The starting design is a 114-residue nanobody (VHH) modelled against the Gsl0182 protein from Gloeobacter.

Target sequence: MQRIDVEFYGQEGHPMLAAQTQPKLFVTECGVVLFTYLGLTKFKDDLYDAWQTAVELMDGQTVHGTVVRPPGVLPDLECADDLAQQLWEEDRAA

Starting design: QVQLVESGGGLVQAEGSLRLSCLVSGDIYDNYVLGWYRQAPGKQREFVARIVSIGVTGYADSVRGRFTISKDNSKKTLYLQMGSLQPEDTAVYYCRLLSVNIYWGQGTQVTVSS

Computed backbone of the complex, before any changes:
């Protein structure tokens, strides 16, 4: 899963339902991951759904970021687990 | 407008107990993380405990087994039951909400005398 900075285009033209735009929370081995929907964005000439991320790691450190996913593909536990594990490993590496 | 107000701090003897409360006012999303952090003089603020909206809890190693985090959804209140308190637990304790944004309370002082 890619973590990138993206320009937010707002929600114009987005097909997602209101329920799909609610914050999504996942509990993983490496931390708690919260996704907040930002809207459609253009990245490398393709459209993506952009999600703000907040990851509270096992030690209480919170790391913020932004990820993109294919349009209509919601964050799930696998996505959250991969992100939290990556950030935990980055925190441990020098 | 979300606000967090801590209460229940004070002076307590070593080996004593204390219960902190954090009242959450305002509308929040269904998914969130509530937590307690503390800051002792001259130290960085550190994680104490968390409870997610669905009830799963987590604790710092230094407090595991002595402290219990809980919430009462009907009262919109987060609690921290602190037991077996030691002088090292002396700190300002802060309530934190992680949702779309991060919100902090103003803190409540806990002082554990030897």

Residues are numbered sequentially along each chain, not by an antibody scheme. All structures here are computed, and every effect on binding is a judgement drawn from a prediction model's rating of the interface, not a measurement.

The nanobody lies across the target's strands and adjoining loops. In CDR1, Tyr29 rests on target Pro23, Asn31 hydrogen-bonds to that proline's backbone and touches target Leu25, and Val33 meets target Val32. Val52 in CDR2 covers a hydrophobic patch formed by target Leu25, Val27 and Val32. A polar cluster surrounds target Glu56, which forms salt bridges with binder Arg50 and Arg96 and a hydrogen bond with framework Tyr37. Nearby, framework Phe47 lies against target Asp59 and Gly60. In CDR3, Val100 reaches target Thr36 and Gln52, and Ile102 leans on target His64.

## Design 1: Asp30Asn

Asp30Asn in CDR1 is predicted to diminish binding relative to the starting design. The swap removes a negative charge while keeping nearly the same shape. Binder Asp30 has no stable contact with the target and the variant cannot be placed reliably, so the contacts do not explain the result.

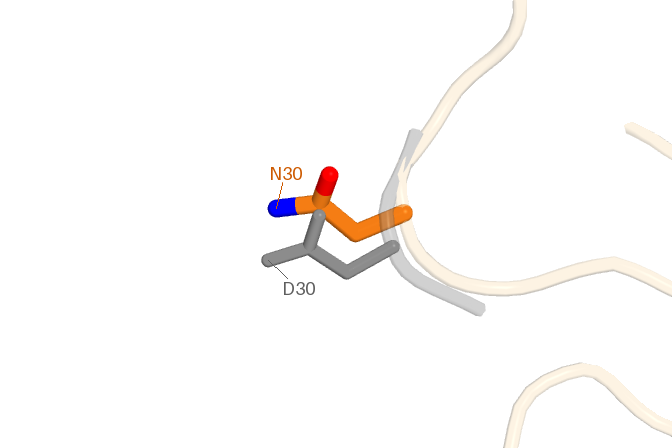
Asp30Asn, with the old side chain gray and the new one orange; target residues, blue in close-ups, are too distant to appear here. Here and below, any dashes link polar atoms that lie close in one sampled model; the text counts only contacts that most of the models share.

## Design 2: Val100Tyr

With Val100Tyr in CDR3, the nanobody is expected to be a weaker binder than the starting design. The valine sits against target Thr36 and makes a backbone hydrogen bond to target Gln52. No dependable pose emerges with tyrosine, whose ring may be too large to let the loop lie so close.

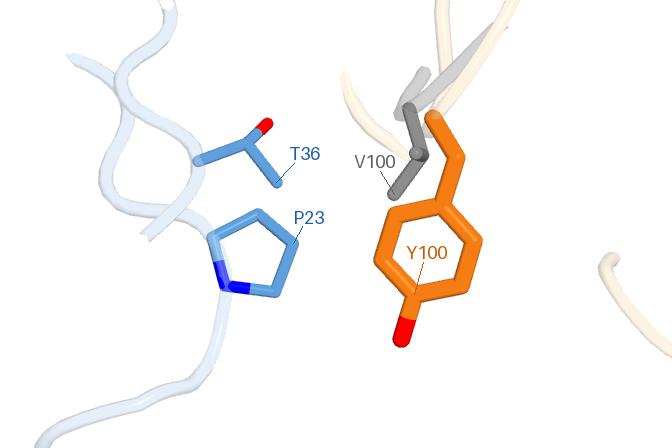
Val100Tyr overlaid on the earlier pose, beside target Pro23 and Thr36.

## Design 3: Arg96Lys

The Arg96Lys design is predicted to bind more weakly than the starting one. In CDR3, Arg96 forms a salt bridge with target Glu56 and a hydrogen bond with target Thr62. Lysine keeps the charge but has less reach and fewer hydrogen-bond donors. That may matter in this sequence, although the variant's pose is too uncertain to tell.

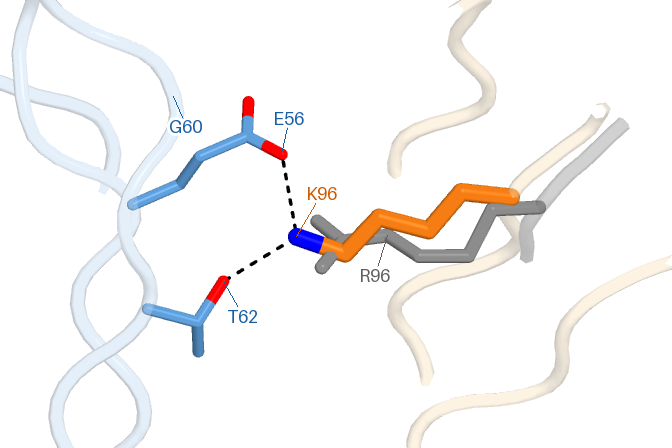
Arg96Lys with target Glu56, Gly60 and Thr62.

## Design 4: Val56Ala

Val56Ala in CDR2 is predicted to diminish binding. Binder Val56 only grazes target Val27, at the edge of the hydrophobic patch. Alanine might leave that edge less covered, but so light a contact is a thin explanation, and the variant has no trustworthy pose.

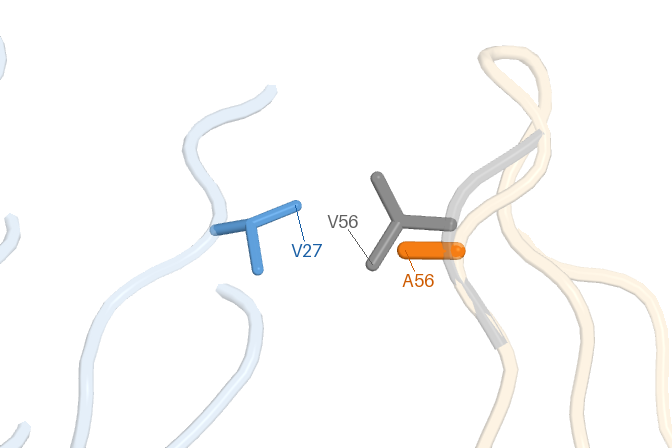
Val56Ala next to target Val27.

## Design 5: Val33Pro + Arg50Glu + Leu98Arg

Val33Pro + Arg50Glu + Leu98Arg is expected to give a weaker binder, so the starting design remains the best design so far. Binder Arg50 pairs with target Glu56 and hydrogen-bonds to the backbone of target Leu57, and glutamate would replace that attraction with like charges. Proline could distort CDR1 where Val33 meets target Val32. Arginine adds length and charge where Leu98 lightly touches target Leu34, Ala54 and Glu56. The new contacts are unresolved, and no single swap can be blamed.

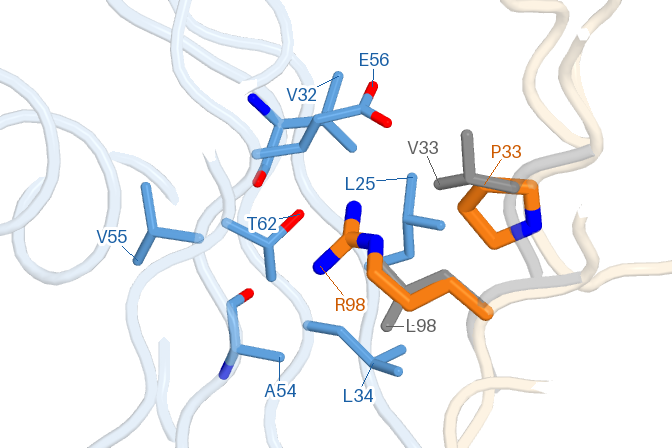
Leu98Arg and Val33Pro overlaid on the earlier pose, near target Val32, Leu34, Ala54 and Glu56.

## Design 6: Asp30Asn + Asn101Arg + Ile102Thr

Asp30Asn + Asn101Arg + Ile102Thr is predicted to boost binding greatly, and all three swaps are carried forward. Where aspartate had no lasting contact, Asn30 lies against target Gln22 and makes a backbone hydrogen bond to it. In CDR3, position 101 has no steady partner before or after, and the smaller, polar Thr102 only brushes target His64, on which isoleucine rested. Binder Arg50 also gains a hydrogen bond to the backbone of target Met58.

Asp30Asn was unfavorable alone, so the gain seems to depend on one or both CDR3 swaps, though their shares cannot be separated.

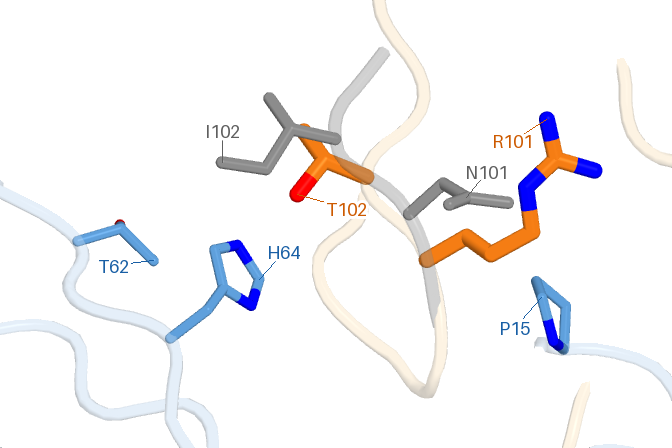
Ile102Thr and Asn101Arg with target Pro15, Thr62 and His64.

## Design 7: Tyr29Phe + Asn30Asp + Val52Thr

With Tyr29Phe + Asn30Asp + Val52Thr, the nanobody is predicted to bind far more weakly than design 6, the best design so far. The ring on target Gln22 and Pro23 loses its hydroxyl, binder position 30 regains a charge beside Gln22, and threonine brings a polar group to target Leu25, Val27 and Val32. Any of these could be costly, and there is no reliable pose to distinguish them.

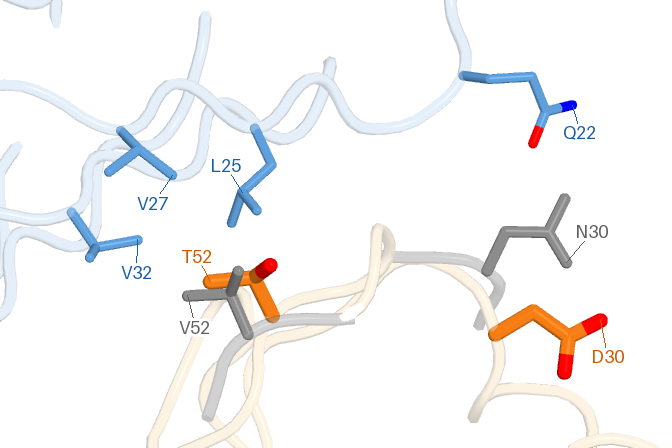
Val52Thr and Asn30Asp with target Gln22, Leu25, Val27 and Val32.

## Design 8: Ser99Ile

Ser99Ile in CDR3 is predicted to diminish binding sharply. Serine makes only glancing contact with target Pro23 and Leu34. Although both are nonpolar, the isoleucine variant finds no convincing placement, suggesting that a bulky, branched side chain crowds the site or alters the loop.

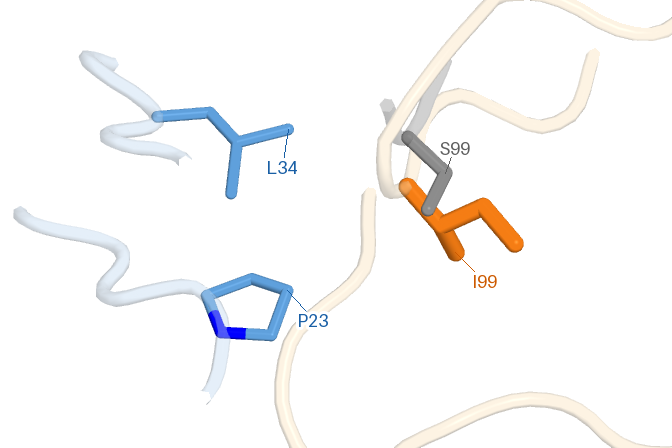
Ser99Ile beside target Pro23 and Leu34.

## Design 9: Val33Leu

Val33Leu is expected to make a much weaker binder. Binder Val33 fits against target Val32, while the leucine's contacts are uncertain. Both side chains are hydrophobic, so leucine's extra length or different branching is the likelier problem.

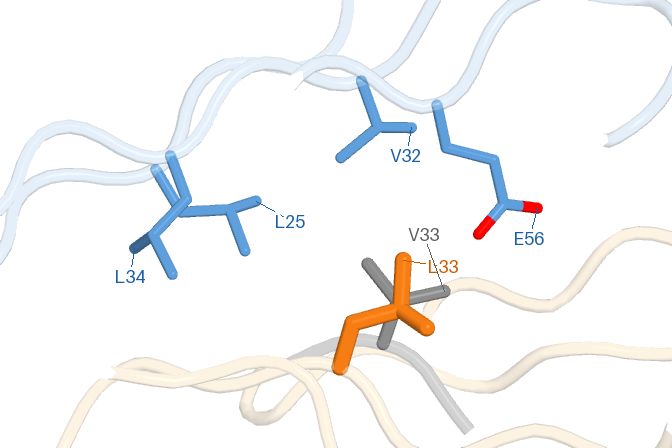
Val33Leu among target Leu25, Val32, Leu34 and Glu56.

## Design 10: Tyr29Asn + Asn31Ser + Val100Thr

The Tyr29Asn + Asn31Ser + Val100Thr design is predicted to bind much more weakly. It removes the ring lying on target Gln22 and Pro23 and shortens binder Asn31, which bonds to the Pro23 backbone and touches target Leu25. Threonine could in principle keep Val100's backbone bond to target Gln52. A looser hold on the target loop is plausible, but the pose is unclear and the swaps are not isolated.

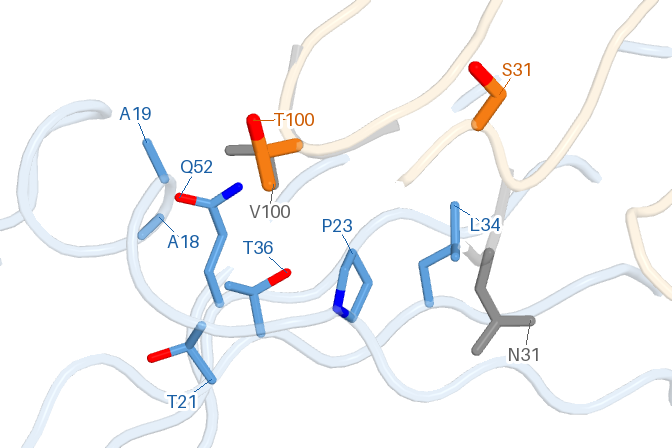
Asn31Ser and Val100Thr overlaid on the earlier pose, near target Pro23, Leu34, Thr36 and Gln52.

## Design 11: Tyr29Ser

On its own, Tyr29Ser is predicted to diminish binding greatly. Tyrosine offers a broad face to target Gln22 and Pro23, and aromatic rings generally stack well on proline. The serine variant cannot be positioned with confidence, probably because so small a side chain cannot replace that surface.

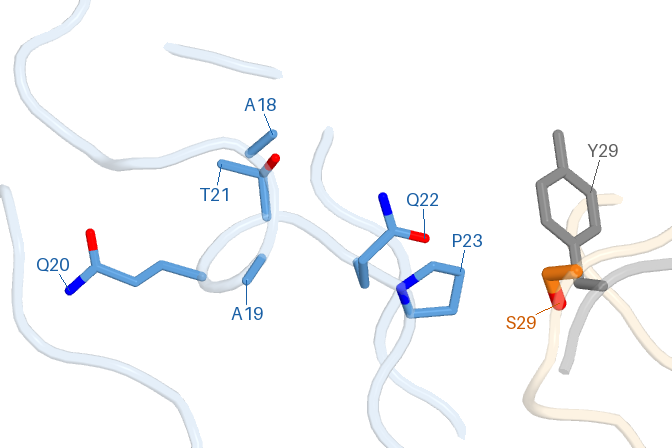
Tyr29Ser along the target stretch from Ala18 to Pro23.

## Design 12: Tyr29Leu + Asn30Val + Tyr32Val

Tyr29Leu + Asn30Val + Tyr32Val is expected to yield a far weaker binder. Aliphatic side chains replace the ring on target Gln22 and Pro23, the amide beside Gln22, and a second ring that skims target Leu25 and Leu34. Their own contacts are undetermined, but hydrophobicity alone appears a poor substitute for the shapes and polar groups of CDR1.

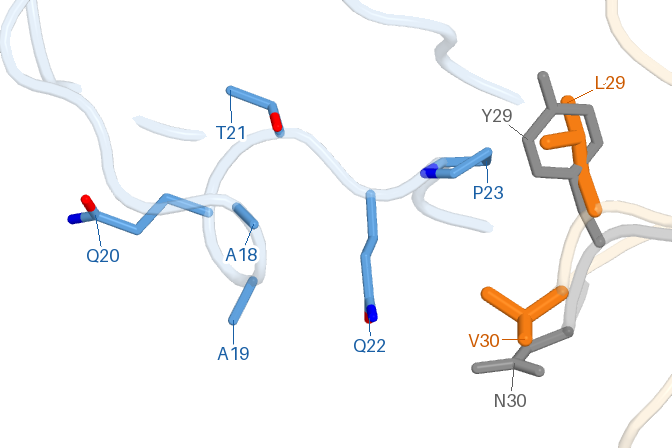
Tyr29Leu and Asn30Val beside target Ala18 through Pro23.

## Design 13: Val33Tyr

With Val33Tyr, the design is predicted to bind far more weakly. A large ring replaces the compact contact with target Val32, and no clear pose results. Taken with Val33Leu, this suggests little spare room at binder position 33.

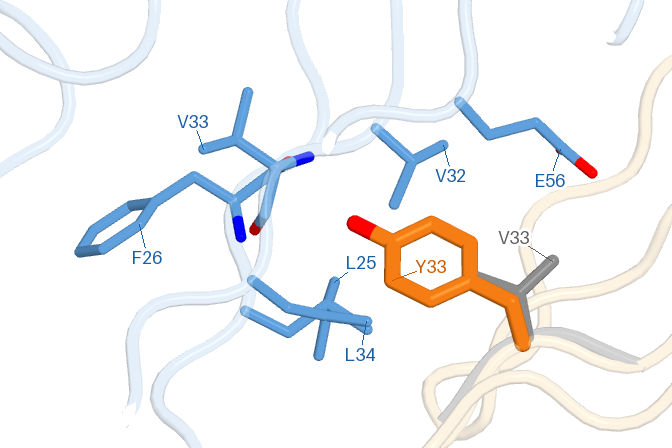
Val33Tyr overlaid on the earlier pose, near target Leu25, Val32, Leu34 and Glu56.

## Design 14: Tyr32Arg

Tyr32Arg is predicted to diminish binding severely, leaving design 6 as the best design so far. The tyrosine has only marginal contact with target Leu25 and Leu34, and arginine's placement is uncertain. A charge may be unwelcome beside these leucines, or the ring may help shape CDR1.

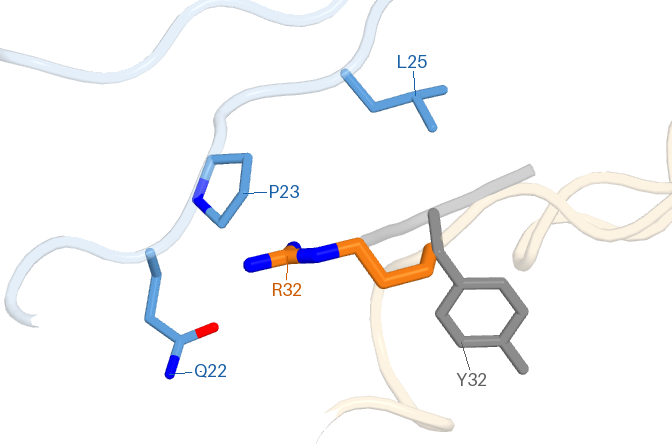
Tyr32Arg overlaid on the earlier pose, with target Gln22, Pro23 and Leu25.

## Design 15: Arg101Leu

The Arg101Leu design is predicted to bind more tightly than design 6, and the swap is kept. Arginine had no steady partner, whereas leucine settles against target Gly13. Neighboring binder Val100 also gains contact with target Pro23. Glycine leaves its backbone accessible, and a nonpolar side chain may rest there more readily than a flexible, charged one.

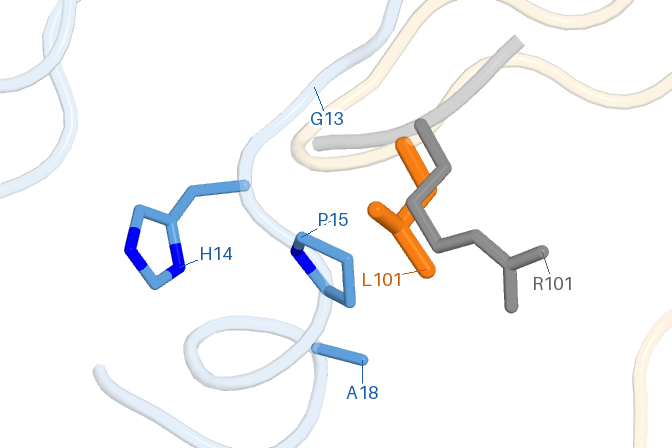
Arg101Leu with target Gly13, His14, Pro15 and Ala18.

## Design 16: Arg96Asn

Arg96Asn is expected to make a much weaker binder than design 15, now the best design so far. Arginine links to target Glu56 and Thr62. Neutral asparagine cannot form the salt bridge and may be too short for the hydrogen bond, which could explain why the variant lacks a credible pose.

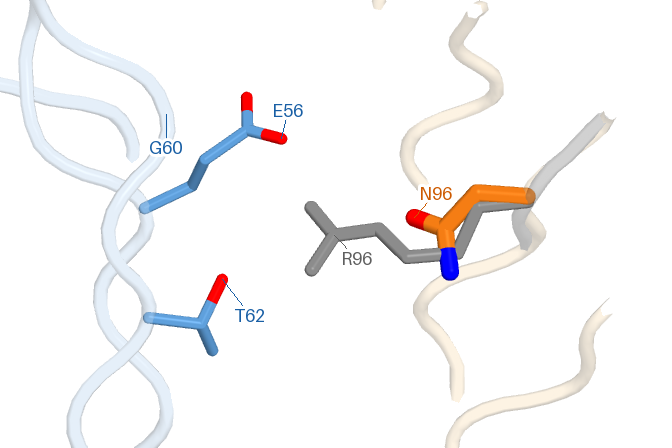
Arg96Asn overlaid on the earlier pose, with target Glu56, Gly60 and Thr62.

## Design 17: Tyr32Asn

Tyr32Asn is predicted to diminish binding greatly. Tyrosine's faint contact with target Leu25 and Leu34 hardly accounts for this, and asparagine's contacts cannot be assigned. Since both charged and neutral replacements fare poorly, the ring itself may matter, perhaps as a support for CDR1.

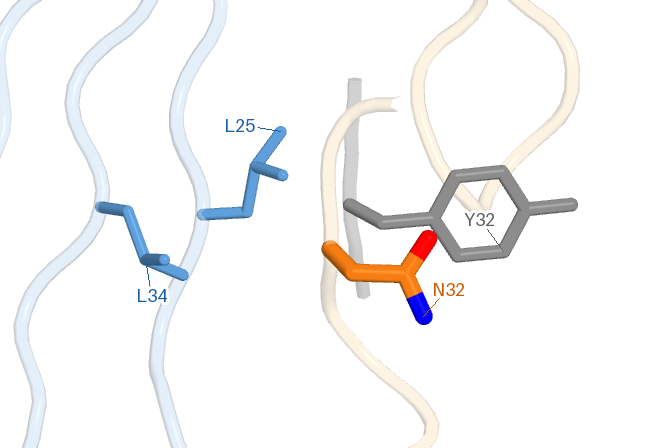
Tyr32Asn beside target Leu25 and Leu34.

## Design 18: Arg96Lys

Made on design 15, Arg96Lys is predicted to boost binding and is kept. Lysine preserves the salt bridge to target Glu56 and the hydrogen bond to target Thr62. Binder Leu98 now presses against Glu56, while binder Tyr29 loses a hydrogen bond to the backbone of target Ala19 and Val100 loses its contact with target Pro23.

The same swap was unfavorable in design 3. The intervening swaps may have shifted the fit enough for the slimmer lysine to suit the site.

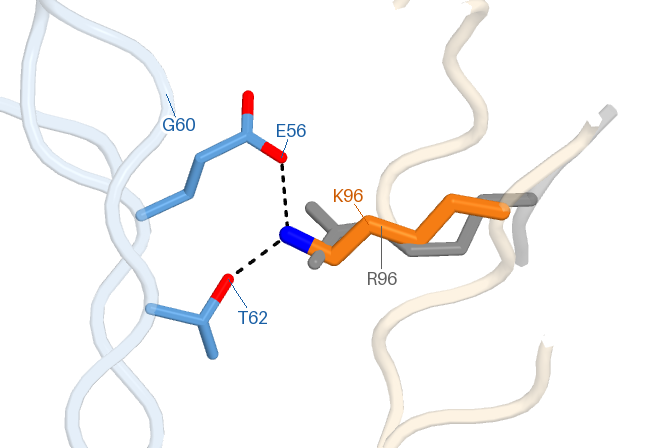
Arg96Lys beside target Glu56, Gly60 and Thr62.

## The final design and what the target wants

Design 18 is the best overall, carrying Asp30Asn + Arg96Lys + Asn101Leu + Ile102Thr relative to the start. It is predicted to bind far more tightly than the starting design, with moderate confidence in the modelled interface.

Final design: QVQLVESGGGLVQAEGSLRLSCLVSGDIYNNYVLGWYRQAPGKQREFVARIVSIGVTGYADSVRGRFTISKDNSKKTLYLQMGSLQPEDTAVYYCKLLSVLTYWGQGTQVTVSS

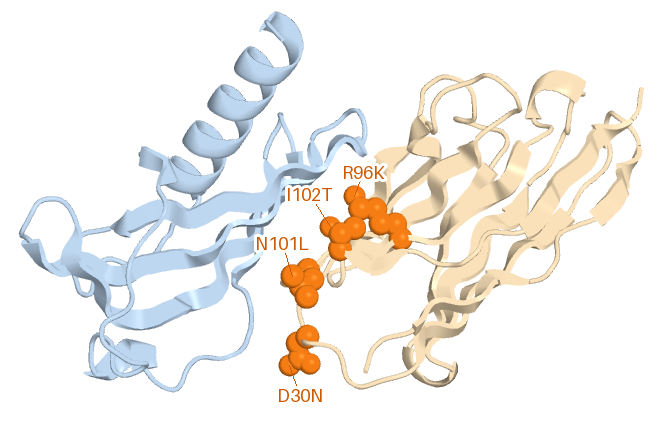
The whole final complex, with the target pale blue, the binder pale orange and the side chains that differ from the start as orange spheres.

The predictions favor positive charge and hydrogen-bond donors around target Glu56, supplied by binder Arg50, Tyr37 and a long basic residue at 96, where the choice of lysine or arginine depends on the surrounding sequence. Binder Phe47 and Leu98 add packing around this cluster. On the hydrophobic patch of target Leu25, Val27 and Val32, the favored design keeps compact valines at binder positions 33 and 52.

Along the target loop from Thr21 to Pro23, the predictions favor an aromatic Tyr29 followed by hydrogen-bonding Asn30 and Asn31, with Asn30 succeeding only alongside the CDR3 swaps. In CDR3, they favor Val100 against target Thr36 and Gln52, leucine over arginine at 101, and, as part of that combination, Thr102, which hydrogen-bonds to target His64 in the final model.

They argue against enlarging binder positions 33, 99 or 100, removing the rings at 29 or 32, trimming Val56 to alanine, or losing the charge at 96. Even residues that scarcely meet the target, such as binder Tyr32 and Ser99, appear best left in place.